The target is the metallothiol transferase FosB from Shouchella clausii.

Target sequence: MVNGINHMTFSVSNMDKAVSFYKHVFMEAPLVLGEKTAYFTIGGTWLALNLQPDIDRKEIRQSYTHIAFSIEESQLDAFYTRLLEAGADILPGRKRQVETEGKSIYFRDPDGHLLEVHTGTLAERLAHYEKTAPDMLVNIDEQNKK

Starting antibody Fv, with VH and VL each numbered sequentially: VH: QVQLQESGPGLVKPSETLSLTCTVSGFSISDYDWHWVRQAPGKGLEWLGVIFDNGKTNYNTPFTSRLTISVDTSKNQFSLKLSSVTAADTAVYYCARFSEVGKHHWGQGTLVTVSS VL: EIVLTQSPDFQSVTPKEKVTITCRASQSVNSDLHWYQQKPDQSPKLLIKHAKMLLSGIPSRFSGSGSGTDFTLTINSLEAEDAATYYCQQDYGFLITFGQGTKLEIK

A model of the two together, with the target as the first chain:
């Protein structure tokens, strides 16, 4: 039985740039810092950065595949400011109903990995879709078993 | 071996634009972030701003309206422009590279005097 | 803005004595605090990065300690060549700041 995410590993092309980005954006000091490897705790989850200088990054920079971290709405403006200070590539968001779907900031790290901070929860999303999307299967009973 | 070298006029008239260039050797300018720091005579060090490899910038708050940092990748150079200068802008100007995992690198510095 | 306050501003010191310079940050900078030496008409020279990591080529009489808000640079047996101005610098916040400097002179 899986009990959660143990860690995430990102391939980075420049350790100096990557460490600077994650340290400043997330306000976390690295737990391990070397030329080829750095470890962080981001939102309680182990994030590993491993140096790979010679791989193509074009597909990663185009992909919708991403990691979303939870954030309180009261912290969004400060987080946005930190992204600007870090020179992050901040993406336009999608149109949402803020009260029921939450707010997000989408951005890319120096290597093009897509990241999100999000204020909403799955439970809130299911409740919203149950009321507004009659053409989708919303299986609230499966969530309630948890 | 990494070297940074500042160049530009040593004298600028008040209200005009101070313009400096830093030439980088030993590194590709596209691989790092690049900083400007200044030091007024007899005073401490003051960070001015940074340009990231993607062309975005972050400037120290007092300079946000007057400072422009830019890059010329074909010449492996980055530049500083500070508009509307006064005598308070007289300083030694340094270009620099700061590193999380390695050494920091500084230019030799160039004195710019703002005077009529 | 993270303000770094050094103490003392100036110190006249006898050779072979121990010298302590402090740097206090207005908020935590974790270990992202670095120490520089600057001699007249020279660019700053990095001595210690990440509070405690002595760079290669820097004499072992230099050491750094601290984390969070309170940091110390120590010179265990001062040499005449150590007469200089010393700065702390933080890069935890992306707005980089320096301390105001500590000038050491030899008696």
């Amino acid at each position: 039985m899986v009990n959660g995410i143990n860690h995430m590993t990102f391939s980075v092309s420049n350790m100096d740039k990557a460490v600077s980005f994650y340290k400043h954006v997330f306000m976390e000091a690295p737990l391990v810092l070397g030329e080829k490897t750095a470890y962080f705790t981001i939102g309680g989850t182990w994030l590993a950065l491993n140096l790979q200088p010679d791989i193509d990054r074009k597909e990663i920079r185009q992909s919708y595949t991403h990691i979303a971290f939870s954030i309180e709405e009261s912290q969004l403006d400060a987080f946005y400011t930190r992204l600007l200070e870090a020179g992050a590539d901040i993406l336009p968001g999608r149109k949402r109903q803020v009260e029921t779907e939450g707010k997000s900031i989408y951005f890319r790290d120096p290597d093009g990995h897509l990241l999100e901070v999000h204020t909403g929860t799955l439970a809130e999303r299911l409740a919203h879709y149950e009321k507004t999307a009659p053409d989708m299967l919303v299986n609230i009973d499966e969530q309630n078993k948890k | 071996q990494v070297q940074l070298q500042e160049s530009g006029p040593g004298l600028v008239k008040p209200s005009e634009t101070l313009s400096l260039t830093c030439t980088v050797s030993g590194f590709s300018i596209s691989d790092y972030d690049w900083h400007w720091v200044r030091q007024a005579p007899g005073k401490g060090l003051e960070w001015l701003g940074v340009i990231f490899d993607n062309g975005k910038t972050n400037y120290n708050t007092p300079f946000t309206s007057r400072l422009t940092i830019s890059v010329d990748t074909s010449k492996n150079q980055f530049s500083l422009k500070l508009s509307s200068v006064t005598a308070a802008d007289t300083a030694v100007y340094y270009c620099a590279r700061f590193s999380e995992v390695g050494k920091h690198h500084w230019g030799q510095g160039t004195l710019v005097t703002v005077s009529s | 803005e993270i303000v770094l306050t050094q103490s003392p501003d100036f110190q006249s010191v006898t050779p072979k004595e121990k010298v302590t310079i402090t740097c206090r940050a207005s908020q935590s900078v974790n270990s992202d605090l670095h120490w520089y030496q600057q001699k007249p008409d020279q660019s700053p020279k990095l001595l210690i990065k990440h509070a405690k990591m002595l760079l290669s080529g820097i004499p072992s009489r230099f050491s750094g300690s601290g984390s969070g808000t309170d940091f110390t640079l120590t010179i265990n047996s001062l040499e005449a060549e150590d007469a200089a101005t010393y700065y702390c610098q933080q890069d935890y916040g992306f707005l980089i700041t320096f301390g105001q400097g500590t000038k050491l002179e030899i008696k």

All structures and effects on binding are computed rather than measured, and each outcome reflects how a structure prediction model judges the interface.

## Step 1: VH S99R

The first change puts arginine in place of VH Ser99, a CDR-H3 residue that hydrogen bonds to target Asp16. Predicted affinity is essentially unchanged, and the starting design remains the incumbent. The arginine forms salt bridges with target Asp16 and Glu35, but CDR-H2 loses contacts with target Ala86 and Gly87, which may cancel the benefit.

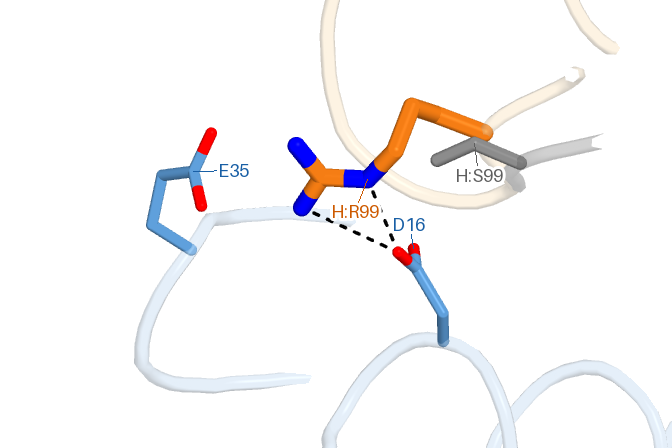
VH S99R beside target Asp16 and Glu35, with the old side chain in gray, the new one in orange and target residues in blue. Dashes in these pictures mark polar contacts in a single prediction; only those that persist from model to model count as bonds in the text.

## Step 2: VH D31H + F52Y + E100Y

The VH Asp31 backbone hydrogen bonds to target Asn14, VH Phe52 rests against target Glu85 to Gly87, and VH Glu100 pairs with target Lys23. Replacing all three lowers predicted affinity. VH His31 keeps the backbone bond and VH Tyr52 adds one to target Glu85, while VH Tyr100 reaches target Pro30 and Leu33 but cannot neutralize the lysine. The missing salt bridge is a plausible cause, although it is not tested separately.

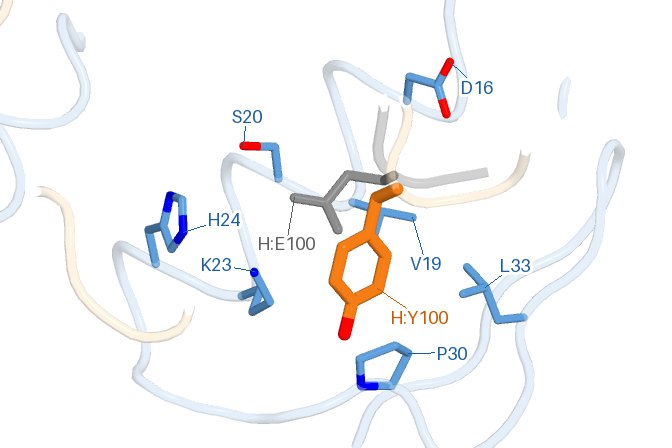
VH E100Y among target Asp16, Val19, Lys23, Pro30 and Leu33.

## Step 3: VH K56Q

VH Lys56, in CDR-H2, lies against target Gly87 and hydrogen bonds to the backbone of target Ala88. With glutamine here, predicted affinity stays about level, and the change is not kept. The amide bonds instead to the backbone of target Leu84 and Glu85, perhaps compensating for contacts lost around target Gly87.

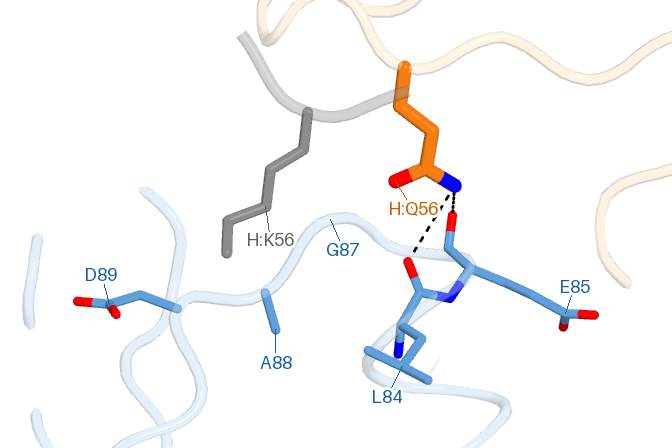
VH K56Q near target Leu84, Glu85, Gly87 and Ala88.

## Step 4: VH K56L

The same lysine, with its bond to target Ala88, now becomes leucine. Predicted affinity is lower. VH Leu56 still touches target Gly87, but its side chain cannot hydrogen bond. Since glutamine is tolerated, this stretch of target backbone appears to prefer a hydrogen bond donor, charged or not.

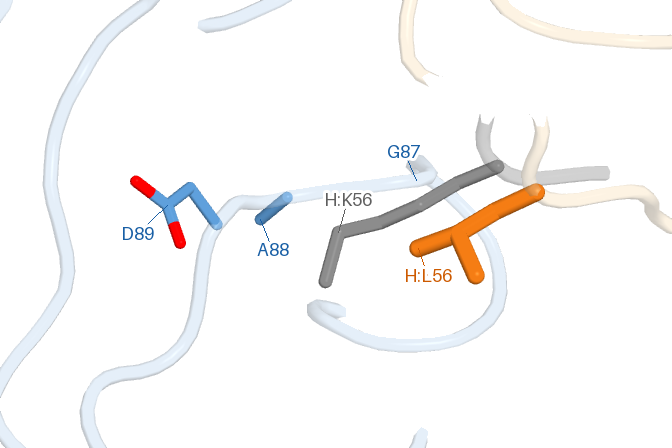
VH K56L beside target Gly87, Ala88 and Asp89.

## Step 5: VH D53E + E100Q and VL F94R

VH Asp53 and VH Glu100 form salt bridges with target Lys17 and Lys23, respectively, while VL Phe94 contacts target His24 and Glu85. The variant has far lower predicted affinity. It cannot be placed reliably on the target, so no contacts explain the result. Removing an acid and putting a charge into a packing site could both contribute.

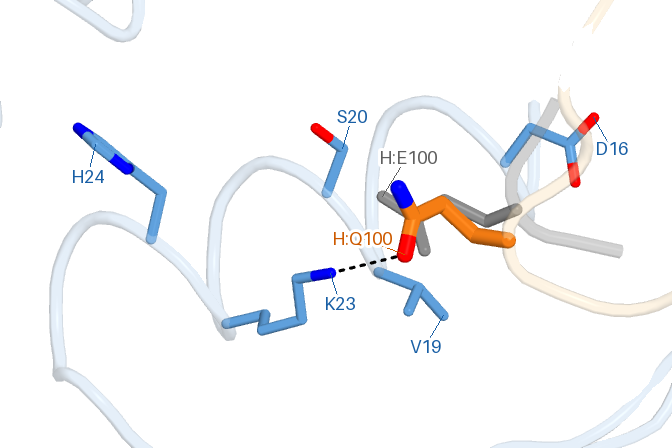
VH E100Q with target Asp16, Val19, Ser20, Lys23 and His24.

## Step 6: VL F94L

Leucine replaces VL Phe94, the CDR-L3 ring lying against target His24 and Glu85. Predicted affinity is higher, and this design becomes the incumbent. VL Leu94 retains both contacts and also touches target Ala86. The difference in contacts is small, but a branched aliphatic side chain may settle more easily between these helical segments than a flat ring.

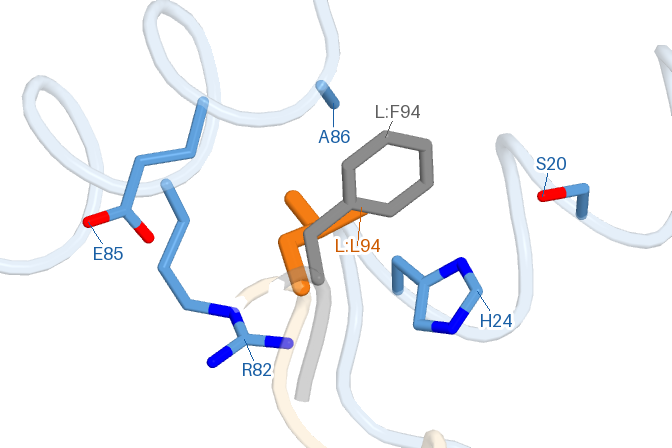
VL F94L among target His24, Arg82, Glu85 and Ala86.

## Step 7: VH D33E + E100D and VL Y92R

VH Asp33 only grazes target Lys17, VH Glu100 pairs with target Lys23, and VL Tyr92 leans on target Met27. Changing them makes no appreciable difference to predicted affinity, so the incumbent stands. VH Glu33 bonds to target Ser20 and VL Arg92 to the backbone of target Met27. VH Asp100 preserves the salt bridge, suggesting that a shorter acid can serve there.

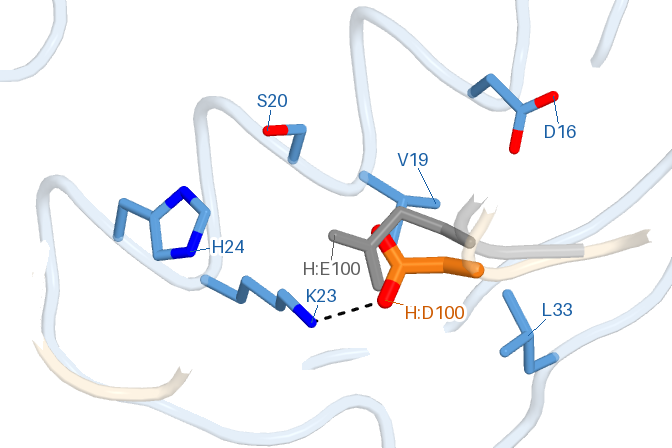
VH E100D near target Asp16, Val19, Ser20 and Lys23.

## Step 8: VH F52Y + K103R and VL L94F

VH Phe52 and VL Leu94 both touch target Glu85 and Ala86, whereas VH Lys103 has no stable partner on the target. Predicted affinity is comparable to that of the incumbent, which is retained. VH Tyr52 is left with only a marginal contact, and VL Phe94 reaches the same residues as leucine. New bonds from VH Lys56 to the backbone of target Leu84 and Glu85 may offset the ring's return.

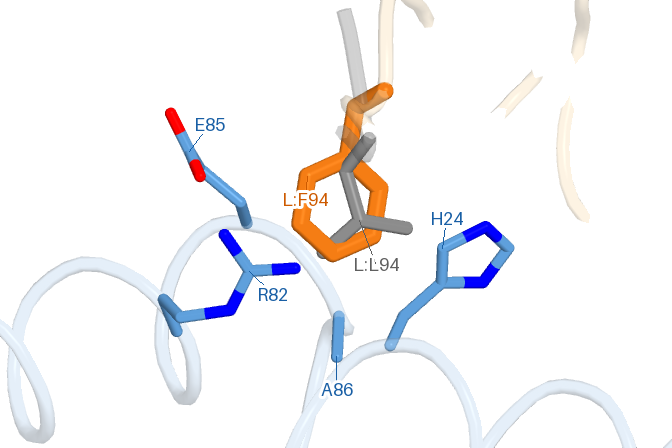
VL L94F with target His24, Arg82, Glu85 and Ala86.

## Step 9: VH D33E + K56R and VL Y92R + L94F

This step alters VH Asp33 near target Lys17, VH Lys56 at target Gly87 and Ala88, VL Tyr92 on target Met27, and VL Leu94 on target His24, Glu85 and Ala86. The result is lower predicted affinity. VH Arg56 shifts to target Leu84 and Glu85, while VH Phe52 and VH Asn58 lose packing. A disturbed CDR-H2, the restored phenylalanine, or both could be responsible.

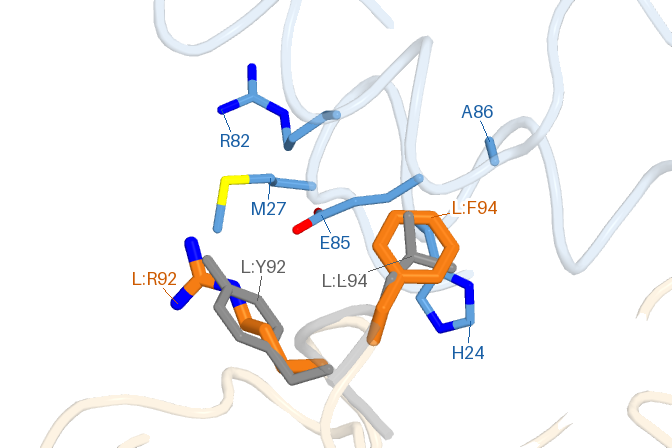
VL Y92R + L94F beside target His24, Met27, Glu85 and Ala86.

## Step 10: VH K103A and VL S31G + D32M

Of the residues replaced, only VL Asp32 in CDR-L1 steadily engages the target, through a salt bridge to its Lys23. Predicted affinity comes out higher, and all three changes are carried forward. VL Met32 extends across target Lys23, Met27, Glu28 and Ala29. VL His50 now hydrogen bonds to that lysine, and VL Asn30 to the backbone of target Met27. Broader packing probably outweighs the lost charge pair because the lysine has other acidic partners, though the two noncontacting changes may help indirectly.

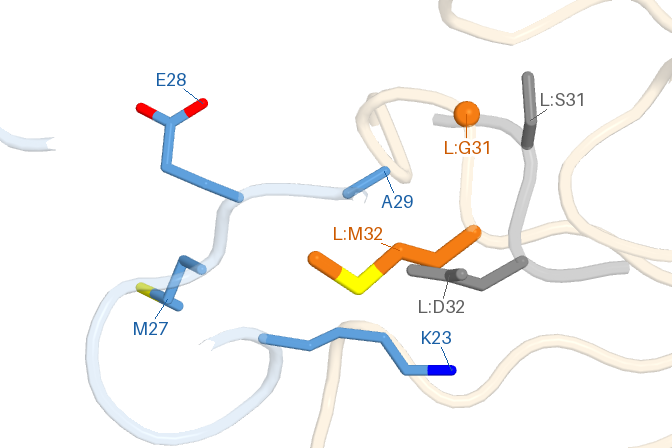
VL S31G + D32M near target Lys23, Met27, Glu28 and Ala29.

## Step 11: VL M53Y

VL Met53, which touches target Leu33 from CDR-L2, becomes tyrosine. This single change leaves predicted affinity far lower. No dependable binding arrangement emerges, so the cause is uncertain. A rigid ring may simply not fit where flexible methionine does.

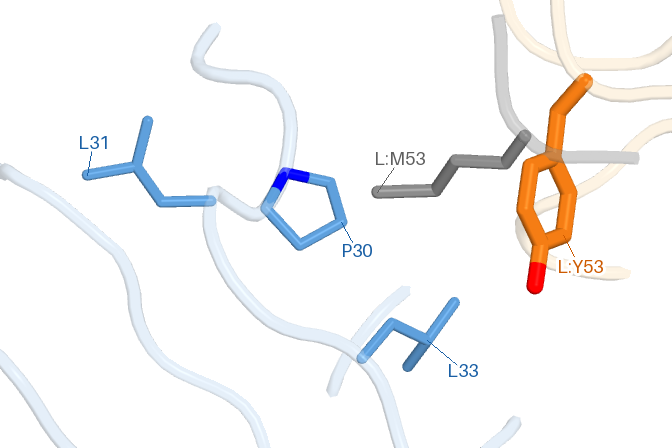
VL M53Y with target Pro30, Leu31 and Leu33.

## Step 12: VH D33W + N54L + E100W

In the incumbent, VH Asp33 makes no lasting contact, VH Asn54 bonds to the backbone of target Gly87, and VH Glu100 pairs with target Lys23. With hydrophobic replacements, predicted affinity is lower. VH Trp33 finds target Lys17, Ser20 and Pro110, but both polar interactions disappear, as does the salt bridge between VH Arg97 and target Asp16. The added packing seems insufficient to repay those losses.

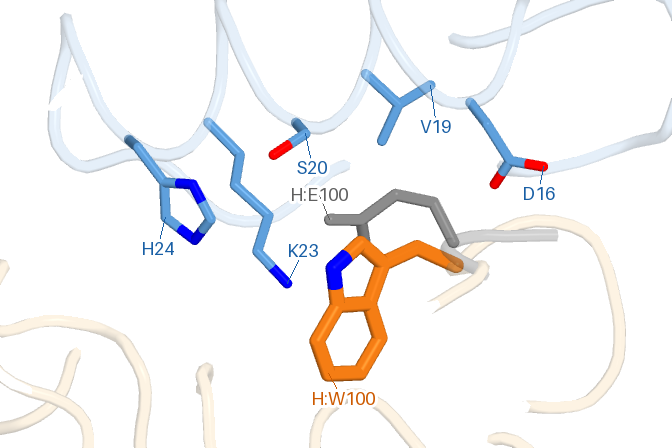
VH E100W among target Asp16, Val19, Ser20 and Lys23.

## Step 13: VH F52Y and VL M32G + Y92F + L94F

VH Phe52 and VL Leu94 share target Glu85 and Ala86, while VL Met32 and VL Tyr92 share target Met27. Predicted affinity is much lower after these changes. The three aromatic replacements keep most of the earlier packing, but VL Gly32 loses contact with the target, and the bonds from VL Asn30 and VL His50 vanish. Removing the methionine is the likeliest cause, though its share cannot be separated.

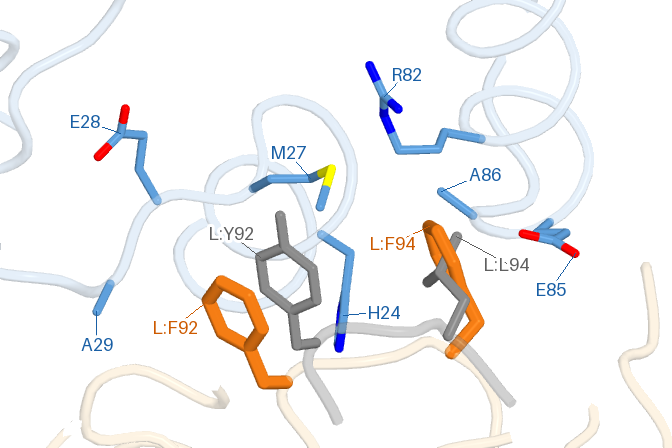
VL Y92F + L94F near target His24, Met27, Arg82 and Glu85.

## Step 14: VH I29V and VL N30K + Y92A + L95K

VL Asn30 bonds to the backbone of target Met27, and VL Tyr92 rests on that residue. Neither VH Ile29 nor VL Leu95 makes a persistent contact. Together the changes give higher predicted affinity and a new incumbent. VL Lys30 keeps the backbone bond and pairs with target Glu28, while VL Lys95 pairs with target Glu85. VL Ala92 maintains the tyrosine's contacts without a ring. The two new salt bridges offer a reasonable explanation, but no change is isolated.

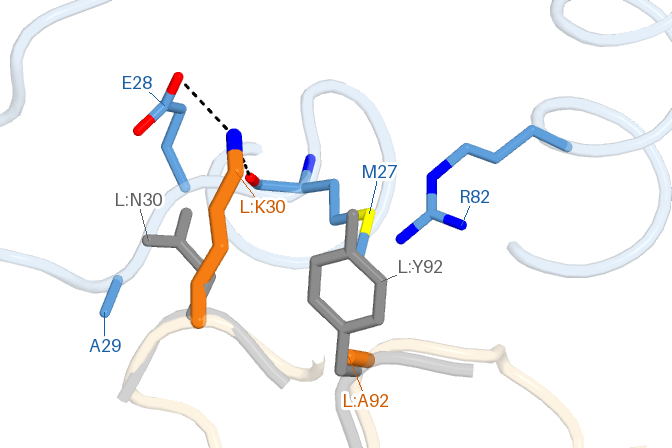
VL N30K + Y92A beside target Met27, Glu28, Ala29 and Arg82.

## Step 15: VH F52Y + K56Y and VL M32D + A92R

VH Phe52 and VH Lys56 both contact target Gly87, and VL Met32 and VL Ala92 both contact target Met27. Their replacement sharply lowers predicted affinity. The tyrosines retain the packing, and VL Arg92 bonds to the backbone of target Met27 and Glu28. VL Asp32 pairs with target Lys23 but no longer covers the adjoining loop. That loss, with broken hydrogen bonds from VH Asn58, VL Lys30 and VL His50, may outweigh the gains.

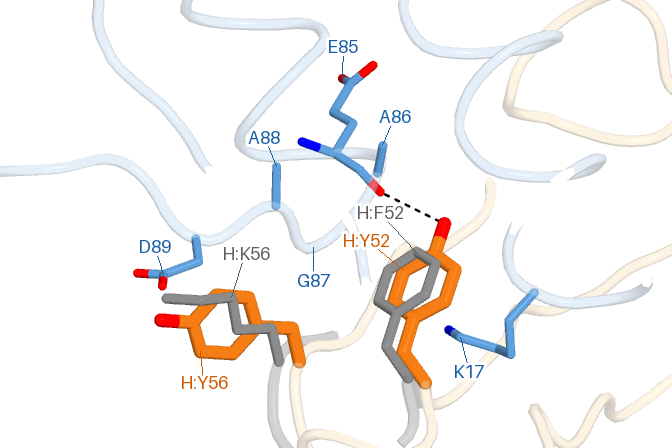
VH F52Y + K56Y with target Glu85, Ala86, Gly87 and Ala88.

## Step 16: VL H34E

Glutamate replaces VL His34, which lies at the fringe of target Lys23. Predicted affinity hardly moves, and the histidine stays. The acid likewise only brushes the lysine and forms no salt bridge, so it is probably too poorly placed to exploit the opposite charge.

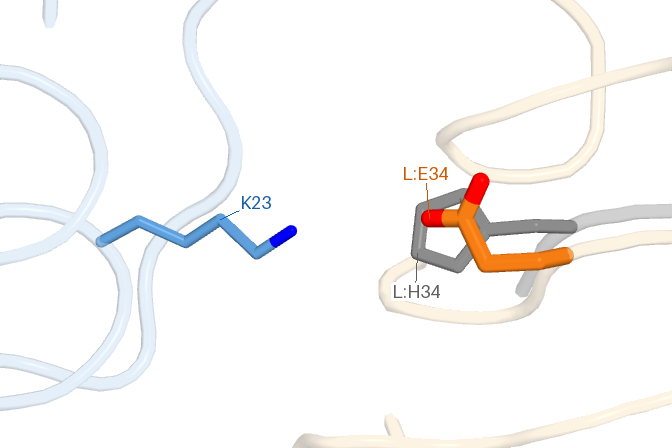
VL H34E near target Lys23.

## Step 17: VL K30N + A92Y + L94F

Three positions revert to their starting residues: VL Lys30, paired with target Glu28; VL Ala92, on target Met27; and VL Leu94, between target His24 and Ala86. Predicted affinity is lower than the incumbent's. VL Asn30 forfeits the salt bridge, VL Tyr92 adds no partner, and VL Phe94 slides toward target Thr81, leaving target His24 and Ala86. Both the lost charge and the displaced packing may matter.

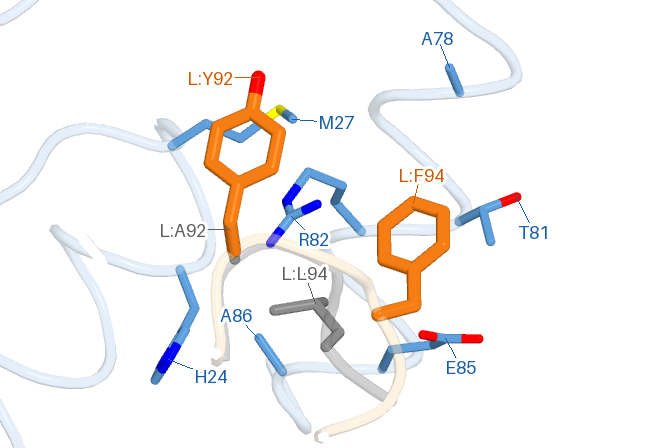
VL A92Y + L94F among target His24, Met27, Thr81, Arg82 and Glu85.

## Step 18: VL K30N + M32D + A92R

VL Lys30, Met32 and Ala92 all touch target Met27, and the lysine also pairs with target Glu28. This combination yields lower predicted affinity. VL Asn30 scarcely reaches the target, VL Asp32 contacts only target Lys23, and VL His50 loses its bond to that lysine. A new bond from VL Arg92 to the backbone of target Met27 apparently cannot make up for the thinner coverage of this loop.

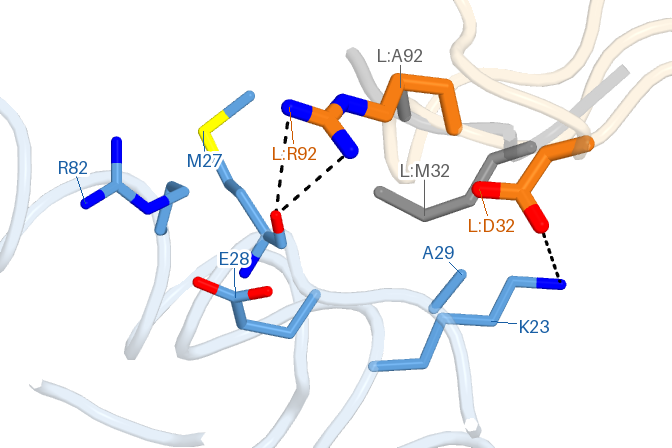
VL M32D + A92R beside target Lys23, Met27, Glu28 and Ala29.

## The final design and the target's preferences

The best design is the incumbent from step 14, with a confidently modelled interface and far higher predicted affinity than the start. It carries VH I29V + K103A and VL N30K + S31G + D32M + Y92A + F94L + L95K.

Final sequence: VH: QVQLQESGPGLVKPSETLSLTCTVSGFSVSDYDWHWVRQAPGKGLEWLGVIFDNGKTNYNTPFTSRLTISVDTSKNQFSLKLSSVTAADTAVYYCARFSEVGAHHWGQGTLVTVSS VL: EIVLTQSPDFQSVTPKEKVTITCRASQSVKGMLHWYQQKPDQSPKLLIKHAKMLLSGIPSRFSGSGSGTDFTLTINSLEAEDAATYYCQQDAGLKITFGQGTKLEIK

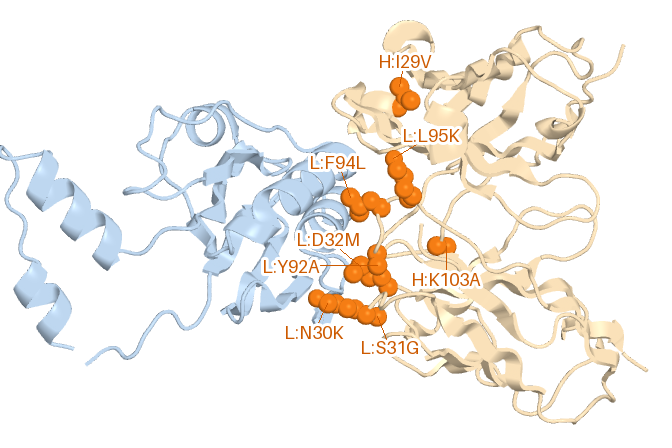
The final complex, with the target in pale blue, the binder in pale orange and side chains that differ from the start as orange spheres.

Along the target helix spanning Asp16 to His24, the predictions favor complementary charges: VH Arg97 for target Asp16, VH Asp53 for target Lys17, and VH Glu100 and VL Asp91 for target Lys23. Either acid appears acceptable at VH position 100. They also favor lysines at VL positions 30 and 95, facing target Glu28 and Glu85, although this evidence comes from combined changes.

For packing, the preferred light chain residues are nonpolar and nonaromatic: VL Met32 across target Lys23, Met27 and Ala29, VL Met53 on target Leu33, and VL Leu94 between target His24 and Ala86. Alanine suffices at VL position 92. Around target Glu85 to Ala88, VH Phe52 supplies packing, while the exposed backbone suits hydrogen bond donors at VH positions 54, 56 and 58.

The predictions argue most directly against tyrosine at VL position 53, leucine at VH position 56 and phenylalanine at VL position 94. Every combination that removes the acid at VH position 100 or replaces VL Met32 also has lower predicted affinity, so new contacts are best sought without sacrificing either.